Mutations in a nanobody designed against a Deferribacter CheW-like protein

The target was a CheW-like domain-containing protein from Deferribacter, possibly a single domain of it.

Target sequence: MFLFYIKNISFAIGLKSIVFTKNLVKISKYPGLRPPLLTFYFYDEKVIPIYNLGYFFNENSLEFKDLIFIGNEEKTIALVADDMDVADNYEYVKCDDVSNLSFIEKNKLLVFNGRKHLIIDENKLLNAKELHIKG

Starting nanobody (VHH), numbered sequentially along the chain: QVQLVESGGGLVQPGGSLRLSCAASGFTFSDYGMSWVRQAPGEGFEWVSSILSNGITVDGDSAKGRFTTSRDDAKNTLYLQMSNLQPEDTGVYYCATGRGLIKPSRLDSWGQGTQVTVSS

Computed backbone of the complex, before any changes:
């Protein structure tokens, strides 16, 4: 599992969802964009939207250390993070109603090094109404 | 005691290829994820790639599309196949493992490194 962090919020997503990552020192919100959309990344004539998932947890920091590109053959988005890692050995813990977000697994968390992580479903994330992503 | 020994570095021309090896001993290699990290002259460490115990890889920006990480658990060996090398790939390449696999500060065990120099 790929792990990433925004302050005290911990996320996990399947490794096959990761296209690549970049180190990011600072990012500025582009004026007029609707949160959680922060700005765009221009890459090889493509425009990739950059989101801050911390928005859904009242965390609007604009100083992130990492940029994580997530996608498949049809769509790619980028997420900002303060930190990232990879879990080789981890466990699941069953929980009730982890989050109201459509792209978060509702009945389990990932535990790695004693820390609980919200599990992201890539396909639901790429089509999430909360991100205002068009089909 | 964990021991990691890199080899296969050398001088190559731009566009060339090189395969690095990392011989591991002192632990159960097949149970652990491994990472490649590099350091260019006068710069900090840059994570290149990681491979999990199940063989799944994750790549940093520098490795995307050009480098392939693999492992042979029967030989306790980690590999980095590099292609289309450019002068900016020059540096010392380390294999490492630890509490985490991406951030250098969470890599607890390192080899001594092998020099890769890309120059015409």
């Amino acid at each position: 599992m790929f792990l990433f962090y925004i302050k005290n919020i911990s996320f996990a997503i399947g490794l096959k969802s990761i296209v690549f990552t970049k180190n990011l020192v600072k990012i500025s919100k582009y004026p007029g964009l609707r949160p959680p959309l922060l700005t765009f990344y221009f890459y090889d004539e493509k425009v990739i939207p950059i989101y801050n998932l911390g928005y859904f947890f009242n965390e609007n920091s604009l100083e992130f250390k990492d940029l994580i590109f997530i996608g498949n053959e049809e769509k790619t988005i980028a997420l900002v993070a303060d930190d990232m890692d990879v879990a080789d050995n981890y466990e699941y813990v069953k929980c009730d109603d982890v989050s109201n977000l459509s792209f978060i697994e509702k009945n389990k968390l990932l535990v790695f090094n004693g820390r609980k992580h919200l599990i992201i479903d890539e396909n639901k994330l790429l089509n999430a109404k909360e991100l205002h992503i068009k089909g | 005691q964990v021991q990691l020994v890199e080899s296969g570095g050398g001088l190559v021309q731009p566009g060339g290829s090189l395969r690095l090896s990392c011989a591991a001993s002192g632990f159960t290699f097949s149970d652990y994820g491994m990472s490649w990290v590099r350091q260019a002259p006068g710069e900090g460490f840059e994570w290149v790639s990681s491979i999990l115990s199940n063989g799944i890889t994750v790549d940093g920006d520098s490795a995307k599309g050009r480098f392939t990480t693999s492992r042979d658990d029967a030989k306790n060996t980690l590999y980095l196949q590099m292609s289309n090398l450019q002068p900016e790939d020059t540096g010392v390449y380390y294999c490492a493992t630890g509490r985490g696999l991406i951030k250098p500060s969470r890599l607890d065990s390192w080899g001594q490194g092998t020099q890769v120099t890309v120059s015409s």

All structures and outcomes described here were computational predictions, and none was tested experimentally.

Candidate 1. For the Asp31Trp variant, binding was predicted to be worse than for the starting design, the initial baseline. The binder's Asp31, in CDR1, had only grazed target Asp88 and Asn89, and with tryptophan there the complex could not be modelled reliably. So little contact was at stake that it did not explain the loss.

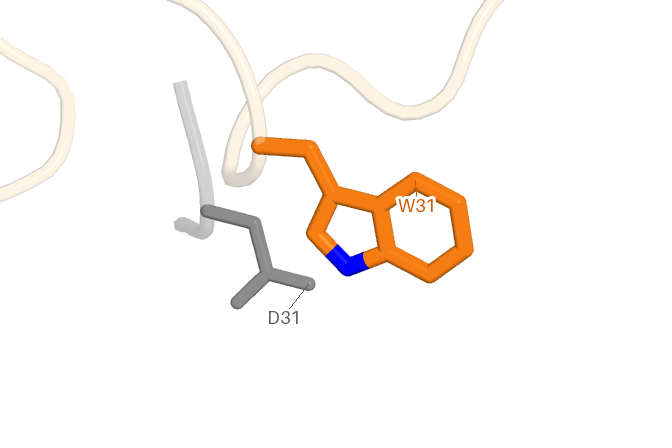
Asp31Trp, with the old side chain in gray and the new one in orange; target residues, blue in the close-ups, lie too far away to appear here. Here and below, any dashes link polar atoms that lie close in one sampled model; the text follows the consensus of the predictions, so the two can differ.

Candidate 2. Leu101Phe was flagged for a large predicted loss of affinity. In CDR3, the backbone of Leu101 had formed a hydrogen bond with target Asp85, whereas the variant had no dependable placement on the target. Because phenylalanine retains the same backbone groups, its rigid ring may have disturbed the positioning of the loop.

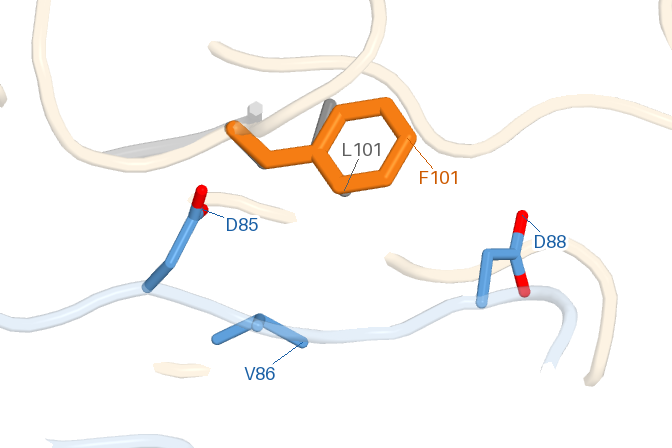
Leu101Phe with target Asp85, Val86 and Asp88.

Candidate 3. The Lys103Tyr variant was expected to bind less tightly than the baseline. The binder's Lys103, also in CDR3, had made a salt bridge with target Asp66. Tyrosine removed the positive charge and added an aromatic ring, but the resulting pose was too uncertain to show which change mattered.

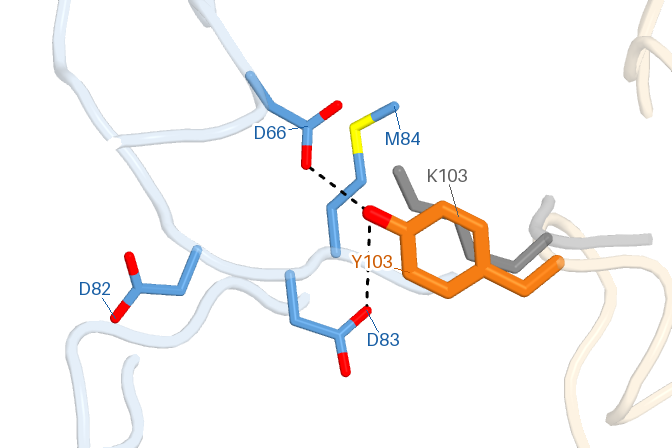
Lys103Tyr with target Asp66, Asp82, Asp83 and Met84.

Candidate 4. For Ile102Asp, the prediction was much worse binding. Ile102 of CDR3 had rested against target Met84 and Asp85, and no reliable arrangement emerged after its replacement. Aspartate probably gave up nonpolar packing while bringing a negative charge close to an acidic residue.

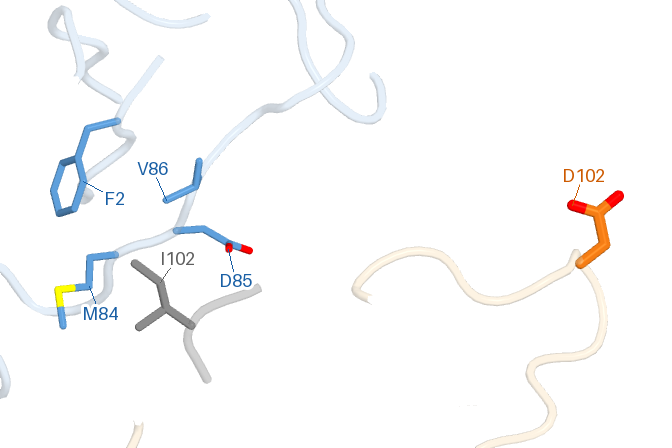
Ile102Asp, laid onto the baseline pose, with target Phe2, Met84, Asp85 and Val86.

Candidate 5. With Asp31Val, the binder was predicted to engage the target about as before. Valine, like the original aspartate, merely brushed target Asp88 and Asn89. Exchanging a charge for a small nonpolar group to so little effect suggested that this CDR1 side chain contributed little. Asp31 was retained.

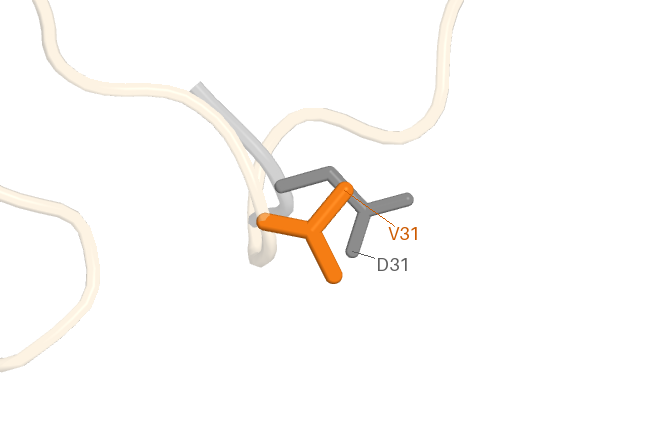
Asp31Val, with no target residue near enough to be drawn.

Candidate 6. When Ile102Ser was made, modelled binding became worse. The binder's isoleucine had packed against target Met84 and Asp85, while the serine variant could not be positioned with confidence. Serine is small and uncharged, so the result suggested that losing the nonpolar bulk was costly even without charge repulsion.

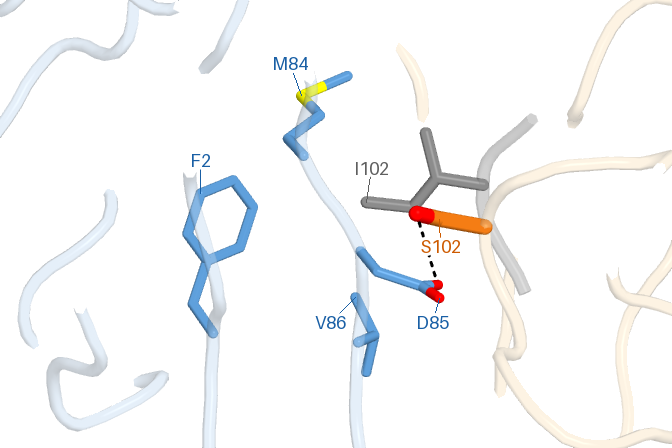
Ile102Ser with target Phe2, Met84, Asp85 and Val86.

Candidate 7. For the Ile102Trp variant, the computed interaction was far weaker. The packing of Ile102 on target Met84 and Asp85 gave way to an uncertain binding mode. Tryptophan offers ample nonpolar surface, but its broad ring was probably a poor fit. Together with the aspartate and serine results, this pointed to a need for a particular size and shape.

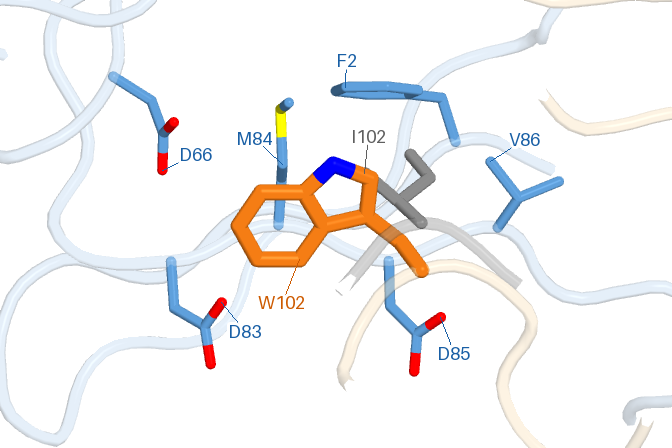
Ile102Trp with nearby target residues, including Phe2, Met84, Asp85 and Val86.

Candidate 8. Ile56Asp was flagged for a large predicted gain in affinity. In CDR2, Ile56 had packed against target Leu15, whereas aspartate made only marginal contact with Leu15 and Lys16. Elsewhere, the binder's framework Lys64 gained a hydrogen bond to target Tyr43. A negative charge near Lys16 was plausibly favorable, although no salt bridge appeared in this model and the contacts did not fully account for so large a gain. This candidate became the baseline.

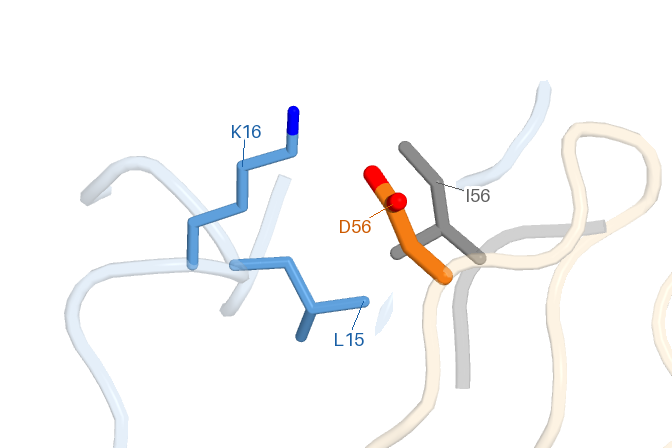
Ile56Asp with target Leu15 and Lys16.

Candidate 9. The Thr57Arg variant was expected to bind about as well as the baseline. Both threonine and arginine at this CDR2 position had only glancing contact with target Leu15. The longer, charged side chain found no new partner, consistent with a position that did little for the interface. The mutation was not kept.

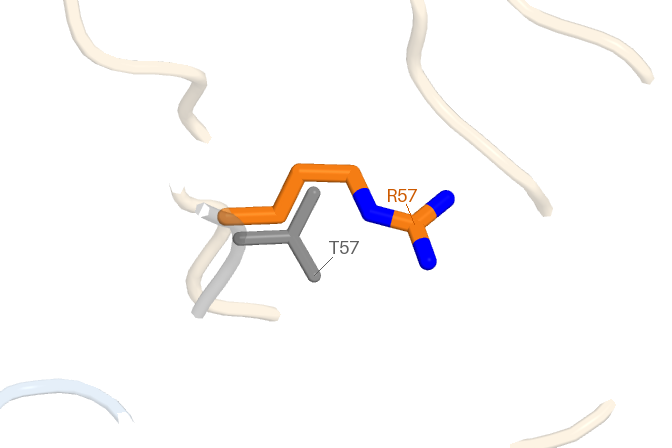
Thr57Arg, with no target residue close enough to be shown.

Candidate 10. For Lys103Leu, the prediction was better binding. The lysine's salt bridge to target Asp66 was replaced by leucine packing against target Asp83 and Asp85. Other contacts shifted as well. The binder's Asp56 formed a salt bridge with target Lys16, its Leu101 made a backbone-to-backbone hydrogen bond with Val86, and its Arg106 gained a hydrogen bond to Tyr5. In exchange, the binder lost the backbone hydrogen bond from Asp61 to target Thr21, the bond from Lys64 to Tyr43 and the salt bridge from Arg106 to Asp83.

The charge at position 103 was therefore dispensable in the model. Since tyrosine had fared worse in the starting design, leucine's more compact aliphatic shape may have helped the loop settle against the target. Ile56Asp+Lys103Leu became the baseline.

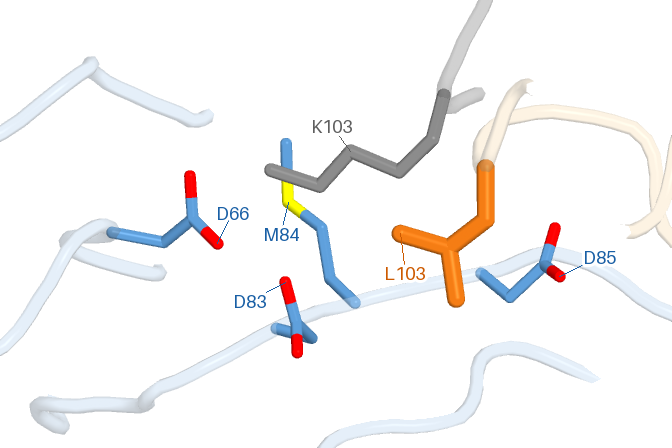
Lys103Leu with target Asp66, Asp83, Met84 and Asp85.

Candidate 11. With Ile102Arg, the binder was predicted to engage the target far less readily. In this baseline, Ile102 packed on target Met84, Asp85 and Val86, and its backbone formed a hydrogen bond with Asp85. Arginine kept that bond and added one to target Asn23, but no longer packed on Val86. The binder also lost the packing of Trp47 on target Met84, that of Leu52 on Val86, and the salt bridge from Asp56 to Lys16. The long, charged side chain apparently unsettled the surrounding interface, at a cost the new bond did not repay.

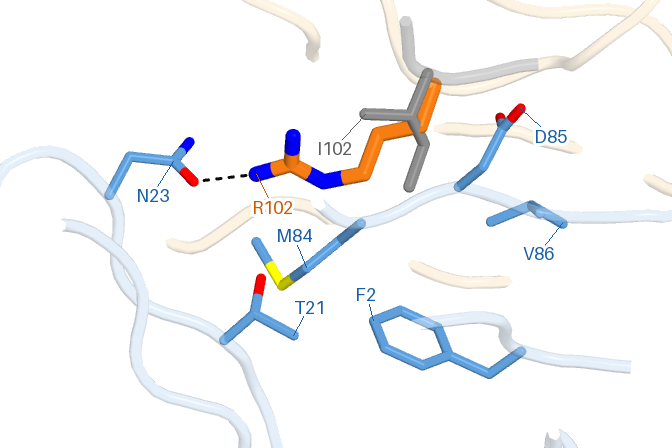
Ile102Arg with nearby target residues, including Asn23, Met84, Asp85 and Val86.

Candidate 12. When Asp31Trp was made on the current baseline, modelled binding stayed about the same. The binder's Asp31 had no persistent contact with the target, and tryptophan only skimmed target Asn89. Framework Asp61 gained a hydrogen bond to the backbone of target Asn23, with no evident benefit. The same mutation had been unfavorable in the starting design, so the revised interface may have been more tolerant of it. The baseline was unchanged.

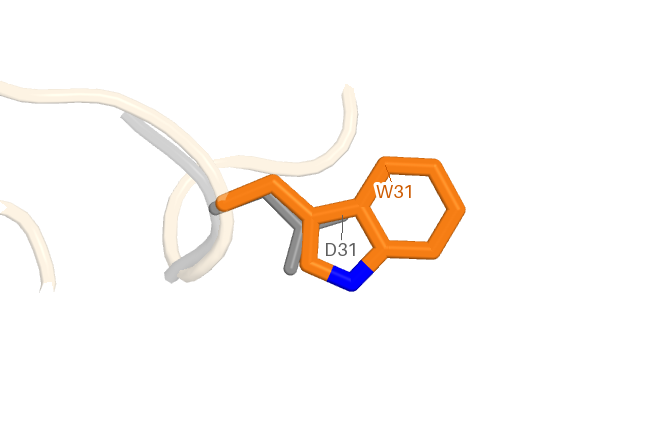
Asp31Trp on the Ile56Asp+Lys103Leu baseline, with no target residue within drawing range.

Candidate 13. For the Asp56Gln variant, the interaction was predicted to weaken. The binder's aspartate had formed a salt bridge with target Lys16, whereas glutamine simply lay against Leu15 and Lys16. Both isoleucine and glutamine offered packing here, and both fared worse than aspartate, which suggested that the negative charge was the useful feature.

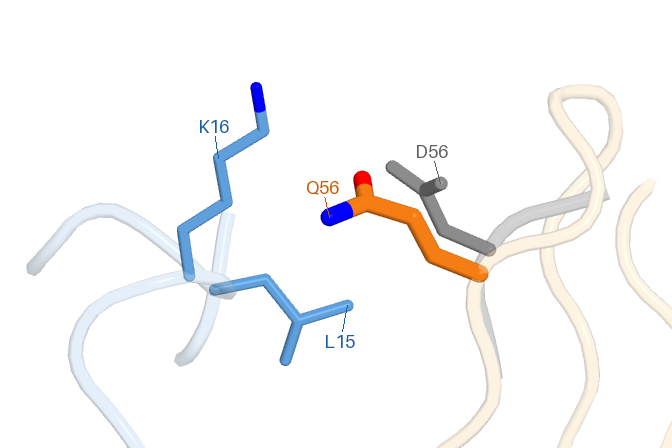
Asp56Gln with target Leu15 and Lys16.

Candidate 14. Arg106Tyr was flagged for a predicted loss of affinity. Arg106 of CDR3 had made a hydrogen bond to target Tyr5 and a salt bridge with Asp85, while packing on Phe112. Tyrosine kept the Phe112 contact, and both packed on and hydrogen-bonded to target Asn113. The binder's Asp61 also gained a bond to the backbone of target Asn23. These additions apparently did not compensate for losing the links to Asp85 and Tyr5.

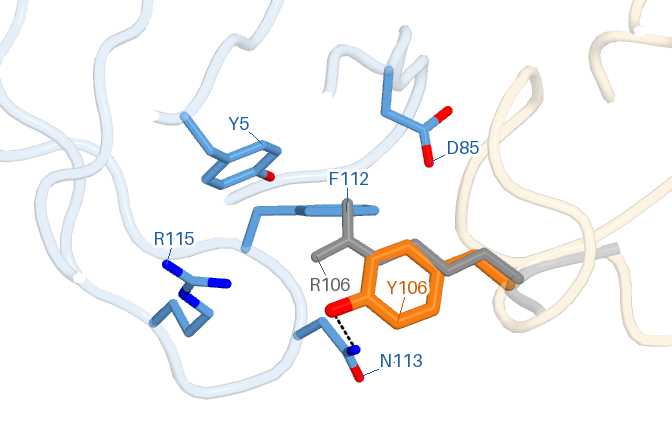
Arg106Tyr with target Tyr5, Asp85, Phe112, Asn113 and Arg115.

Candidate 15. The Leu101Arg variant was expected to bind much less tightly than the baseline. The binder's Leu101 had packed on target Val86, and its backbone had formed hydrogen bonds with Asp85 and with the Val86 backbone. No trustworthy pose was obtained with arginine. Although a positive charge might seem suited to nearby Asp85, the long polar side chain was probably unable to reproduce leucine's close nonpolar fit.

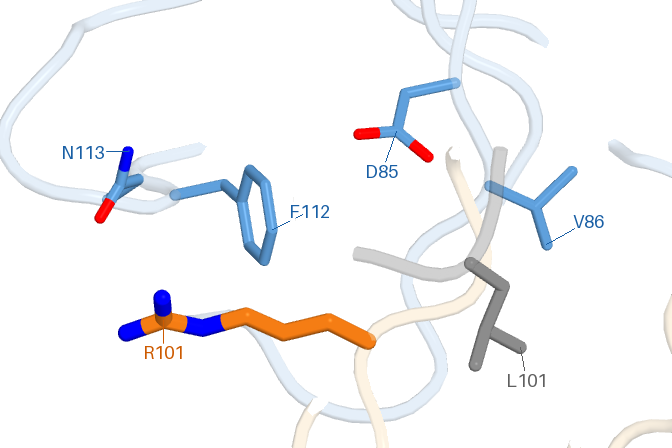
Leu101Arg, superimposed on the baseline pose, with target Asp85, Val86, Phe112 and Asn113.

Candidate 16. For Val58Ile, the prediction was better binding. In the baseline, Val58 of CDR2 packed on target Leu15, while isoleucine reached Phe2, Leu15, Ile18 and Val86. Isoleucine keeps valine's branching and extends it by one carbon, which probably filled this hydrophobic patch more completely. The mutation was carried forward, making Ile56Asp+Val58Ile+Lys103Leu the baseline.

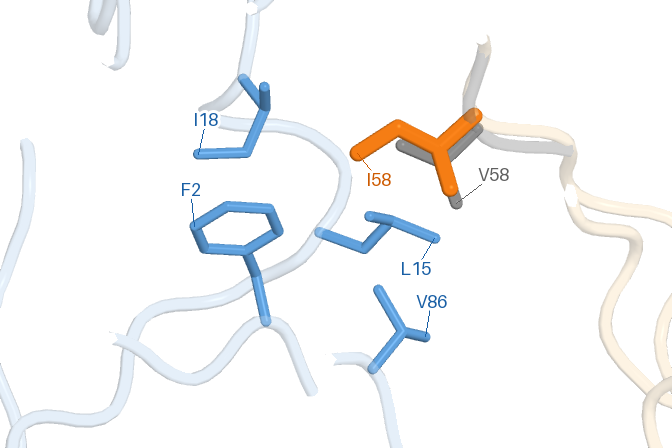
Val58Ile with target Phe2, Leu15, Ile18 and Val86.

Candidate 17. With Leu101Val, the binder was predicted to engage the target far less readily. Leucine had supplied packing on target Val86 alongside backbone hydrogen bonds to Asp85 and Val86, but the valine variant's placement was unresolved. Valine is also nonpolar, yet it is shorter and branches closer to the backbone. Either difference could have compromised the local fit.

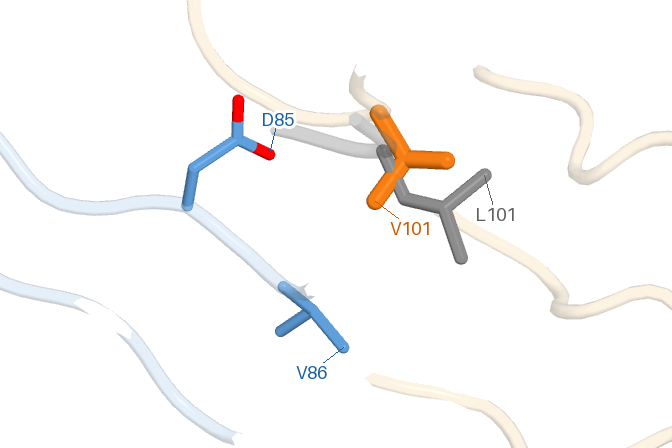
Leu101Val with target Asp85 and Val86.

Candidate 18. When Leu101Tyr was made, modelled binding became much worse. The variant yielded no reliable complex in which to assess the contacts that leucine had made with target Asp85 and Val86. With aromatic, charged and smaller aliphatic replacements all faring poorly, the simplest inference was that leucine's shape held this part of CDR3 in position for its backbone hydrogen bonds.

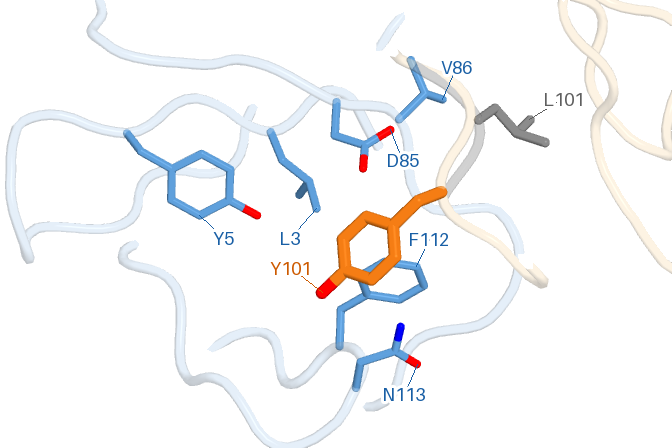
Leu101Tyr with nearby target residues, including Tyr5, Asp85, Val86 and Phe112.

The best design overall was candidate 16, Ile56Asp+Val58Ile+Lys103Leu. It was predicted to bind far better than the starting nanobody, and its interface was modelled with confidence.

Final sequence: QVQLVESGGGLVQPGGSLRLSCAASGFTFSDYGMSWVRQAPGEGFEWVSSILSNGDTIDGDSAKGRFTTSRDDAKNTLYLQMSNLQPEDTGVYYCATGRGLILPSRLDSWGQGTQVTVSS

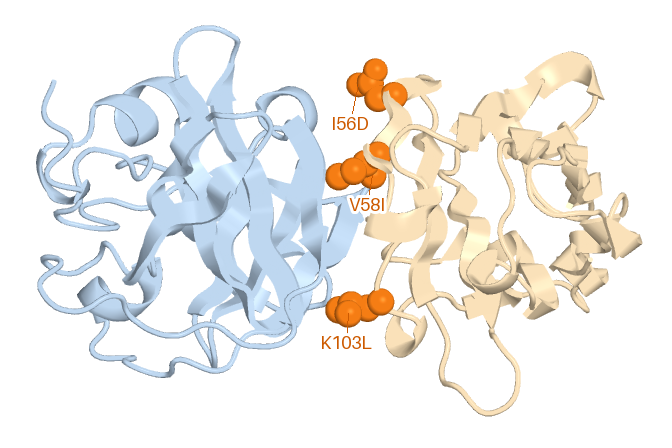
The final complex, with the target in pale blue, the binder in pale orange and the side chains that differ from the start as orange spheres.

The predictions favored a binder fitted closely to the target strand around Met84, Asp85 and Val86. In CDR3, this meant Leu101 and Ile102, which combined aliphatic packing with backbone hydrogen bonds, followed by leucine at 103 against target Asp83 and Asp85. In CDR2, isoleucine was preferred at 58, facing the hydrophobic patch of target Phe2, Leu15, Ile18 and Val86. Charge was favored where it had a specific partner, with the binder's Asp56 opposite target Lys16 and its Arg106 opposite Asp85, even though that arginine also lay near the like-charged target Arg115.

Other contacts supported the final model but were not probed by mutation. The binder's Gly33 and Ser53 hydrogen-bonded to target Asp88, its Leu52 packed on Leu15, Val86 and Asp88, and its Arg99 bonded to Asn113. From the framework, Trp47 met target Met84, Asp61 paired with Lys22, and Lys64 rested on Phe20.

The predictions argued most strongly against replacing Leu101 or Ile102, where every substitution tried was unfavorable. They also disfavored tyrosine at 103 or 106 and a neutral residue at 56, while the changes tried at the peripheral positions 31 and 57 offered no gain.